# Substitutions in a nanobody directed at a reverse transcriptase-like protein from Nitrososphaerota

The surface that the nanobody covers on its target, a reverse transcriptase-like protein from Nitrososphaerota, comprises the amino terminus, neighbouring strands, and the end of a helix with the acidic loop that follows it. Everything said here about structure and binding is predicted by computation, not measured.

The target sequence is: MGLTVYIDGGAGDDPKYGFFVKENGRARCERAAGLTNMEAEYHALRLALEWLRGEGAQDEEIVVYSDSKTMVSQVNHEYGINSDELRGLAMDIWPIIGEFSSLSLRWIRRRDNPAGKMLGS

The starting nanobody is: EVQLVESGGGVVQPGGSLRLSCAASGFPINKLVSYWYRQAAGIERELIARIYRLGFIDYVDSVKGRFTISRDNSENTMYLQMNSLRAEDTGLYYCAKNSRDGSGRRIDIWGQGTLVTVSS

Here is the predicted structure of the unmutated complex.
Amino acid sequence: MGLTVYIDGGAGDDPKYGFFVKENGRARCERAAGLTNMEAEYHALRLALEWLRGEGAQDEEIVVYSDSKTMVSQVNHEYGINSDELRGLAMDIWPIIGEFSSLSLRWIRRRDNPAGKMLGS
Amino acid sequence: EVQLVESGGGVVQPGGSLRLSCAASGFPINKLVSYWYRQAAGIERELIARIYRLGFIDYVDSVKGRFTISRDNSENTMYLQMNSLRAEDTGLYYCAKNSRDGSGRRIDIWGQGTLVTVSS
């Protein structure tokens, strides 16, 4: 029995970021005022990781899905991060990811990401 | 000393209900993730429900909608309310928590189990 977490973020007319948990429908979103699209994606990941840490899920099997291929690849160390702001967020996120024994971050297509629907995007 | 003690098992008819208790001592029940497992004769223990530190809960599909995990932090006790019981729910029910040893290796702490028998 594992946890499946979907994340999404956007900076459009009503910028928000958040997460949705498949197993029981738990959802959380925050307003993303002043954030770029990429910053919102990073904050969505940070929010999900902080929630997972607070719940004590460090020893559980977890998959986190994002439809931002760039953010997924940057956080997974497959792409470089050129933005000072995004690098700062990644530097905050990587130690949190390191607390988890079995967490993976994976890309999915936007149409398959229920977190976008939850955010009303 | 860390201990978990289950109680509340018994014999019940199909469709009946039971409430199991897991009394924790030596640690606060809400500090770590806590679990209910069951074991039917000749089968490996099956994780059926868990409750996380801040109250997130999940279940396996076979018990979802019929079983409810909860806890009372003031009594340091976790519960499993079992409704609409079926013969396939028969088995030993254990509560458990995760922990780590001094080297960081995961070790689970178990109670001794309480027997649930669902039979006509």

Residues are numbered sequentially along each chain, not by an antibody scheme. At the start, the binder's CDR2 lies across target Leu3, Trp51 and Glu55, CDR1 reaches target Glu60, and CDR3 meets target Asp59. Each mutant is made from, and compared with, the best design so far, called the parent. All substitutions are in the binder.

1. The substitution p.Tyr52Phe removes the hydroxyl from a CDR2 ring that rests against target Leu3, Glu55, Ala57 and Glu60. Predicted binding is greatly improved, and the mutant becomes the parent. Phenylalanine has the same neighbours, so the contacts alone do not explain the gain. The site may prefer a ring with no polar group to be stripped of water.

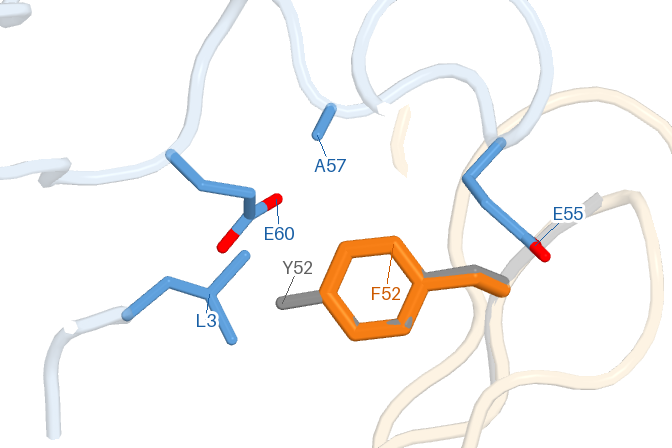
The site of p.Tyr52Phe, with the old side chain in gray, the new one in orange, and target Leu3, Glu55, Ala57 and Glu60 in blue. Dashes in these pictures mark polar contacts in a single prediction; the text counts only contacts that most of the models share.

2. In p.Leu54Asn, an amide replaces a CDR2 leucine that lies against target Gly54 and Glu55 and hydrogen-bonds to the latter through its backbone. Predicted affinity falls sharply. Asparagine keeps that bond and adds one to the backbone of target Gly54, but the packing disappears, as do hydrogen bonds from binder Arg53, Gly55 and Asn98. Nonpolar cover of the helix end seems worth more than the added polar contact.

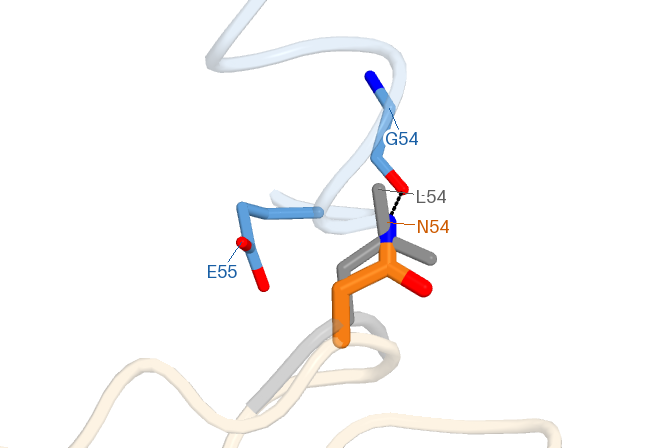
The site of p.Leu54Asn, with target Gly54 and Glu55.

3. Binder Gly55, in CDR2, makes a backbone hydrogen bond to target Glu55, and p.Gly55Arg gives it a long, basic side chain. Predicted binding is much weaker. Despite their opposite charges, the arginine only grazes Glu55, and the bond is lost. The loop may need the flexibility or small size of glycine to present its backbone.

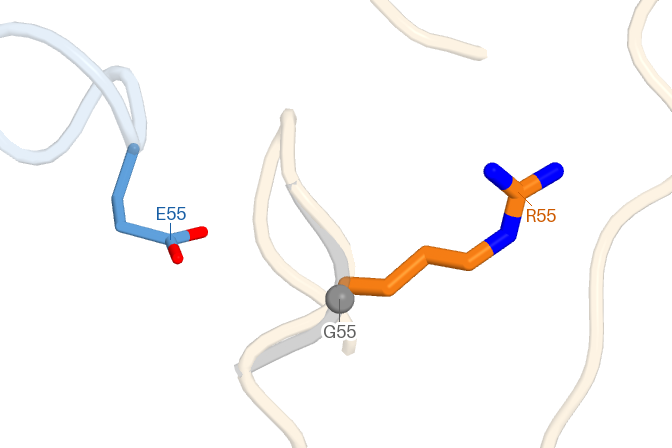
A close view of p.Gly55Arg beside target Glu55.

4. The substitution p.Phe56Trp enlarges a CDR2 ring that sits among target Leu3, Val21, Asn24, Arg26, Trp51 and Glu55, at a position whose backbone also bonds to Glu55. It is predicted to be severely damaging. The mutant cannot be placed reliably on the target, possibly because the indole is too large for this site.

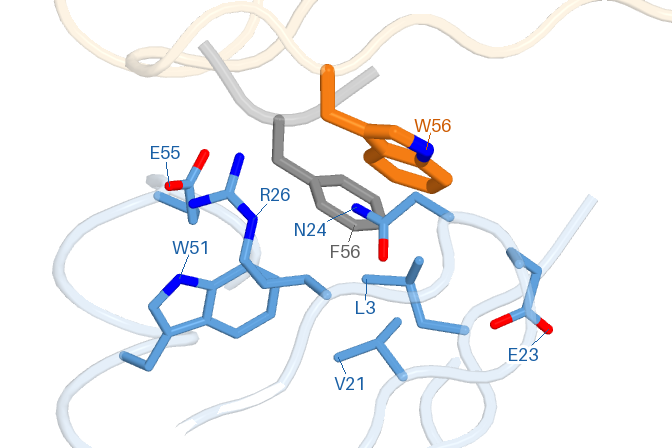
The site of p.Phe56Trp, among target Leu3, Val21, Glu23, Asn24, Arg26, Trp51 and Glu55.

5. In CDR1, p.Leu32Ala shortens a side chain that touches target Gly56. Predicted affinity rises, and this mutant is the new parent. Alanine makes no lasting contact, but binder Val33 and Arg53 now settle against Gly56, while that arginine gives up its hydrogen bond to the backbone of target Gly54. Removing bulk probably lets these neighbours approach the target loop.

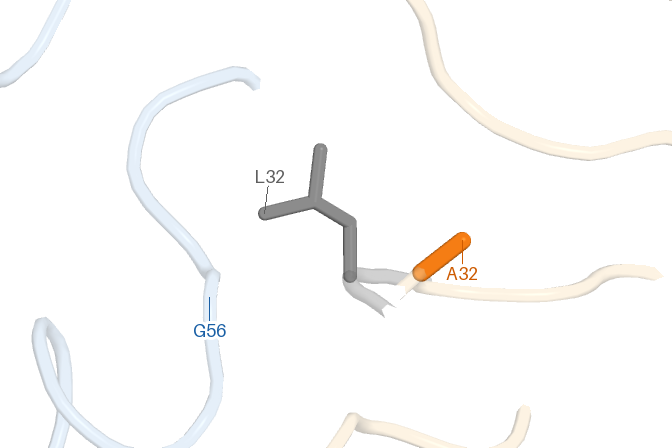
A close view of p.Leu32Ala with target Gly56.

6. Binder Asn98, in CDR3, only brushes target Gly56 and Asp59, and p.Asn98Glu makes it longer and acidic. Predicted binding is greatly reduced. The new carboxylate lies close to that of Asp59, which makes repulsion the likely cause.

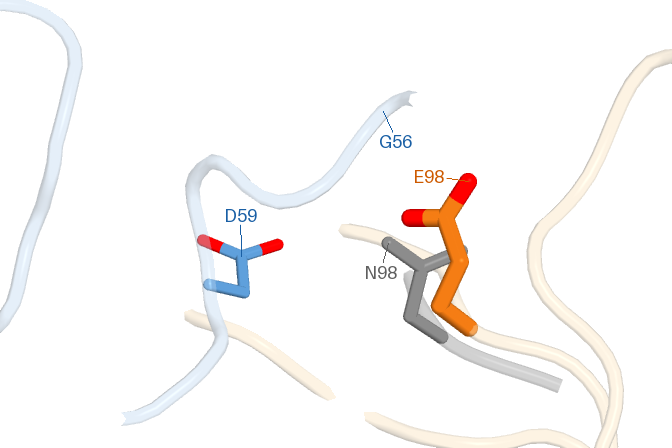
The site of p.Asn98Glu, with target Gly56 and Asp59.

7. The substitution p.Arg53Asp reverses the charge of a CDR2 residue that leans on target Glu55 and Gly56 and shares a backbone-to-backbone hydrogen bond with Glu55. Predicted affinity falls steeply. No dependable model of the complex emerges. A short, acidic side chain would plausibly both lose the packing and be repelled by this acidic surface.

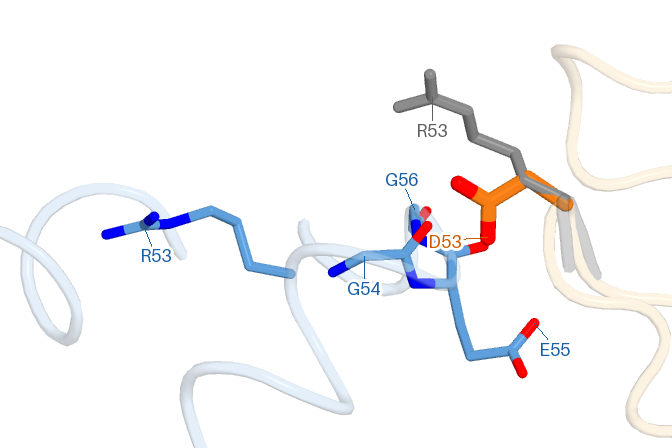
The p.Arg53Asp mutant laid onto the parent's pose, with the target's Arg53, Gly54, Glu55 and Gly56.

8. At the same position, p.Arg53Pro puts a rigid ring in place of the arginine lying along target Glu55 and Gly56. Predicted binding is much weaker. Proline still touches Glu55 but loses the backbone bond and the contact with Gly56. Binder Gly55 also loses its bond to Glu55, and binder Val33 and Arg50 leave target Gly56 and Leu3, respectively. With its restricted backbone and no amide hydrogen, proline probably disturbs the fit of the whole loop.

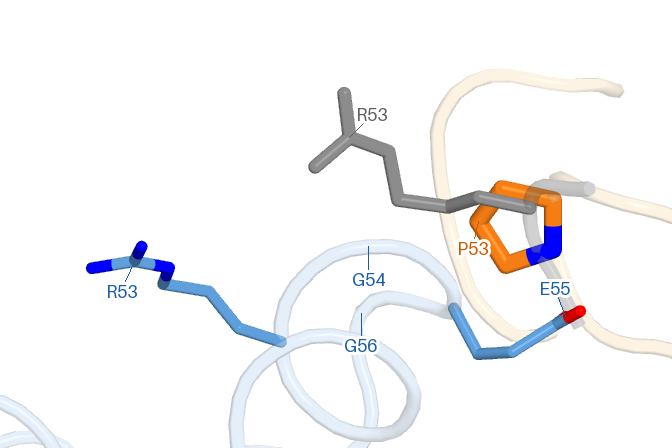
The site of p.Arg53Pro, with the target's Arg53, Gly54, Glu55 and Gly56.

9. With p.Phe52Tyr, the hydroxyl returns to the CDR2 ring that contacts target Leu3, Glu55, Ala57 and Glu60. Predicted binding is reduced. The ring keeps these neighbours, but binder Arg50 no longer touches Leu3, and binder Lys64 loses a hydrogen bond to the backbone of target Glu23. Together with the first mutant, this suggests a preference for the less polar ring with either leucine or alanine at binder position 32.

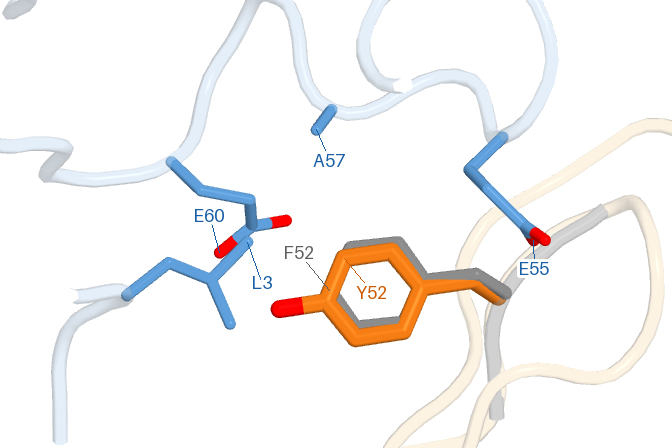
The site of p.Phe52Tyr, among target Leu3, Glu55, Ala57 and Glu60.

10. Binder Tyr35, in CDR1, both rests against target Glu60 and hydrogen-bonds to it, and p.Tyr35His gives it a smaller ring. The substitution is predicted to be highly damaging. Histidine keeps the bond but not the packing, and new contacts from binder Asn98 to target Asp59 and Glu60, and from binder Arg100 to the backbone of target Glu99, do not compensate. The reach and surface of tyrosine appear to matter as well as its hydrogen bond.

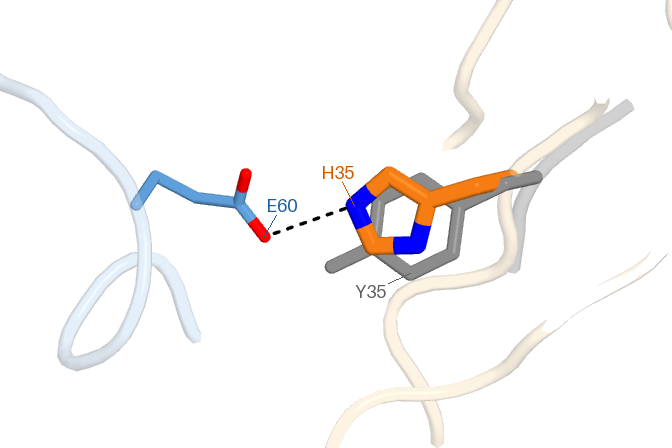
A close view of p.Tyr35His beside target Glu60.

11. In CDR3, p.Arg106Lys replaces an arginine that lies against target Asp59 and hydrogen-bonds to its backbone. Predicted binding is essentially unchanged, and the parent is retained. Lysine forms a salt bridge with target Glu60 instead. Binder Asn98 and Asp101 gain hydrogen bonds, although Asp101 comes near the like charge of Asp59. Binder Phe56 and Lys64 lose hydrogen bonds, and binder Arg100 loses its salt bridge to Asp59. These gains and losses seem to cancel.

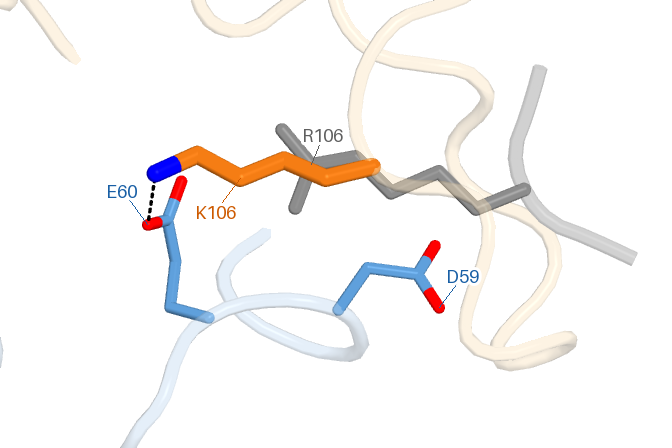
The site of p.Arg106Lys, with the parent laid onto the mutant's pose beside target Asp59 and Glu60.

12. The substitution p.Gly55Tyr adds an aromatic side chain where the CDR2 backbone bonds to target Glu55. Predicted affinity falls. Tyrosine loses the bond and makes only glancing contact with Glu55. Since two very different side chains cost the same bond, the absence of a side chain is probably what suits this position.

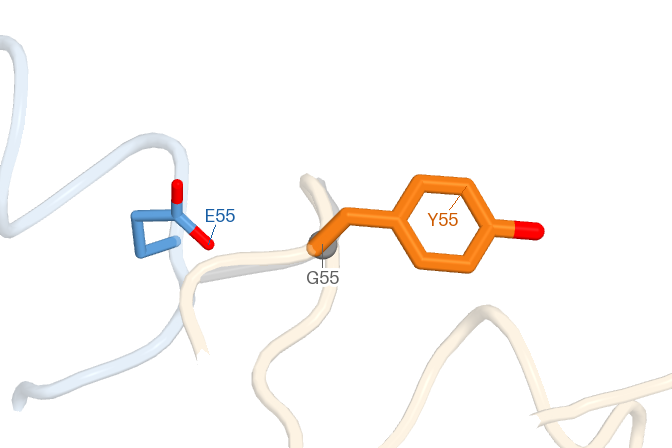
A close view of p.Gly55Tyr beside target Glu55.

13. Binder Arg50, in CDR2, touches target Met1 and Leu3, hydrogen-bonds to the backbone of target Gly2 and forms a salt bridge with target Glu60. Its charge is reversed in p.Arg50Asp. Predicted binding is greatly reduced, and the mutant's position on the target is uncertain. Aspartate is presumably too short to reach the amino terminus and would oppose the charge of Glu60.

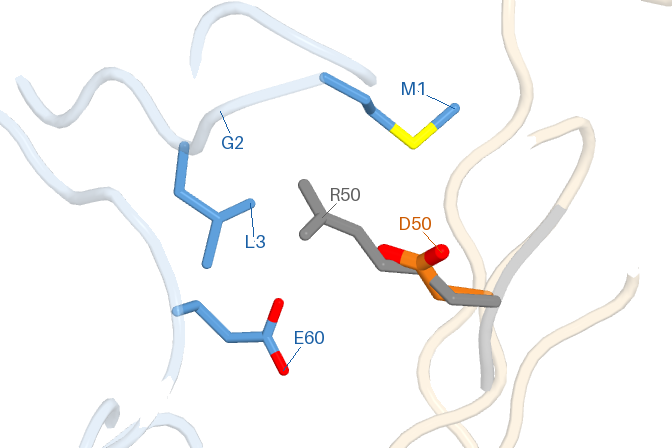
The p.Arg50Asp mutant laid onto the parent's pose, with target Met1, Gly2, Leu3 and Glu60.

14. In p.Val33Tyr, a large aromatic residue replaces the CDR1 valine that sits against target Gly56. Predicted binding is far weaker. The tyrosine turns to target Glu60, touching and hydrogen-bonding to it, while binder Tyr35 loses those same contacts and binder Arg50 leaves target Leu3. The new ring appears to displace an existing partner of Glu60 while giving up the contact with Gly56.

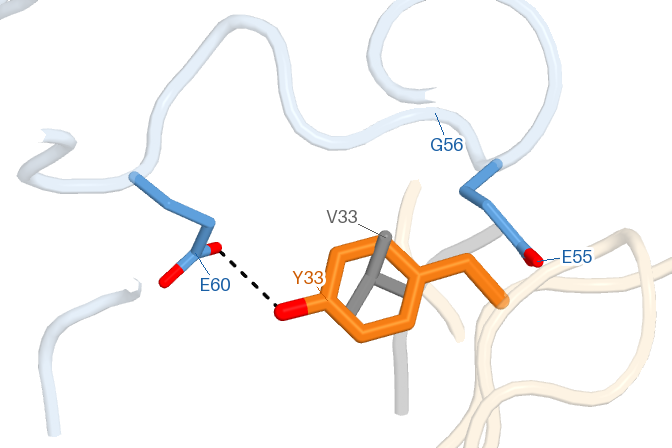
The site of p.Val33Tyr, with target Glu55, Gly56 and Glu60.

15. The substitution p.Gly102Ser adds a small polar side chain at a CDR3 position with no persistent contact with the target. It is predicted to be advantageous and is carried forward in the new parent. Serine makes no stable contact either, so the interface offers no explanation. It may act by limiting the flexibility of the loop.

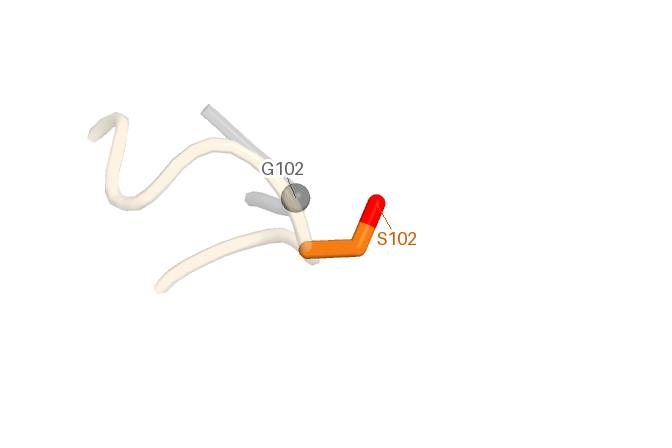
The site of p.Gly102Ser, with no target residue near enough to be drawn.

16. With p.Arg50Ala, the CDR2 arginine that links target Met1, Gly2 and Leu3 to target Glu60 is cut back to a methyl group. Predicted affinity falls sharply. Alanine scarcely reaches Met1, and binder Phe52 loses contact with Leu3. Because a neutral replacement is costly as well as an acidic one, the arginine's own interactions are likely to be important.

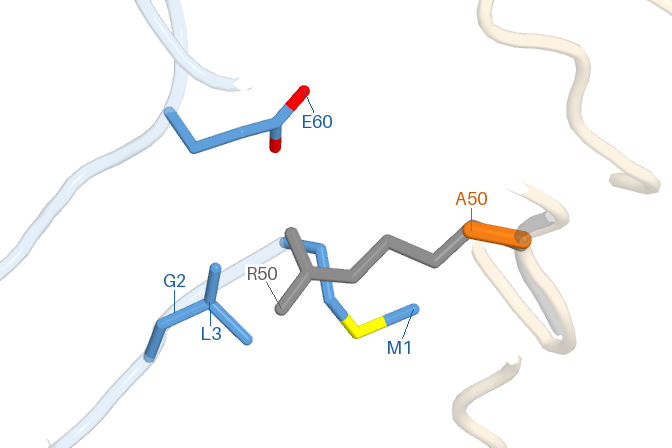
The site of p.Arg50Ala, with target Met1, Gly2, Leu3 and Glu60.

17. Binder Asp58, in CDR2, touches target Glu23, and p.Asp58Glu lengthens it by a methylene group. Predicted binding is much reduced. Glutamate contacts target Met1 as well as Glu23, but brings its charge close to the latter. Binder Arg50 loses its hold on target Gly2 and Leu3, and binder Phe56 its backbone bond to target Glu55. Repulsion and crowding probably outweigh a new salt bridge from binder Arg106 to target Glu60.

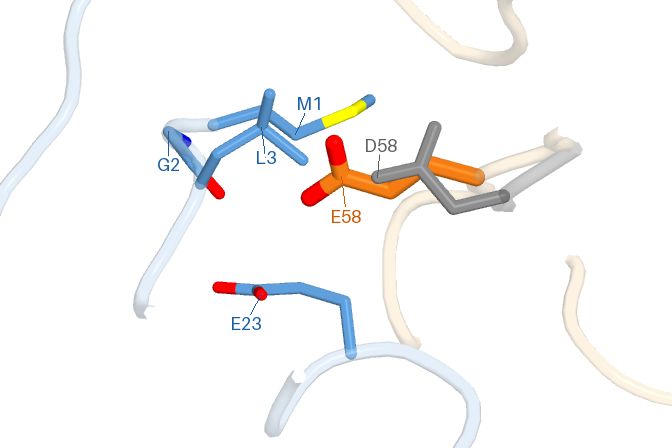
The site of p.Asp58Glu, with target Met1, Gly2, Leu3 and Glu23.

18. In p.Phe56Met, a flexible chain replaces the CDR2 ring lodged among target Leu3, Val21, Asn24, Arg26, Trp51 and Glu55. The substitution is predicted to be tolerated, with no clear gain, so the parent stays. Methionine keeps these contacts except for Val21 and Arg26, and preserves the backbone bond to Glu55, although binder Ile57 loses its backbone bond to Asn24. The site seems to need a nonpolar group that fits, whether or not it is aromatic.

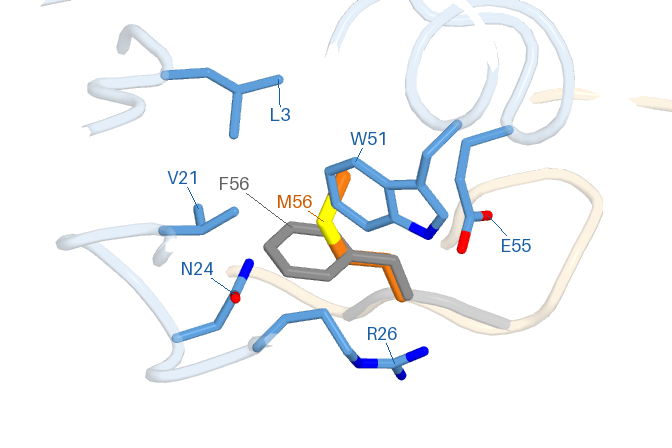
The site of p.Phe56Met, among target Leu3, Val21, Asn24, Arg26, Trp51 and Glu55.

The best design of the series is mutant 15, which combines p.Leu32Ala, p.Tyr52Phe and p.Gly102Ser. Its predicted binding is much stronger than that of the starting nanobody, and its interface is modelled with confidence.

Its sequence is: EVQLVESGGGVVQPGGSLRLSCAASGFPINKAVSYWYRQAAGIERELIARIFRLGFIDYVDSVKGRFTISRDNSENTMYLQMNSLRAEDTGLYYCAKNSRDSSGRRIDIWGQGTLVTVSS

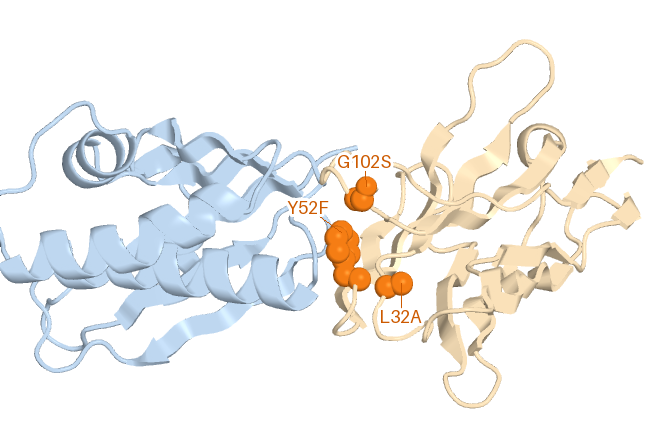
The whole final complex, with the target in pale blue, the binder in pale orange, and the side chains that differ from the start as orange spheres.

For this target, the predictions favor an interface carried by CDR2, with the backbone of binder residues 53 to 56 hydrogen-bonded to target Glu55. In the binder, they favor arginine at 50 to link the target's amino terminus to its Glu60, phenylalanine over tyrosine at 52, arginine at 53 and leucine at 54 to cover the helix end, and glycine at 55. Position 56 accepts phenylalanine or methionine against target Leu3 and Trp51. In CDR1, they favor small residues at 32 and 33, with Tyr35 left to engage target Glu60. In CDR3, either arginine or lysine serves at 106 beside the acidic loop, and serine is preferred to glycine at 102 for reasons the contacts do not show.

The predictions argue against new acidic side chains at binder positions 50, 53 and 98, and against a longer one at 58. They also disfavor alanine at 50, proline at 53, asparagine at 54, histidine at 35, and added bulk at 33, 55 or 56. On this surface, a new hydrogen bond or salt bridge is not predicted to bring a gain when it comes at the expense of existing packing and backbone contacts.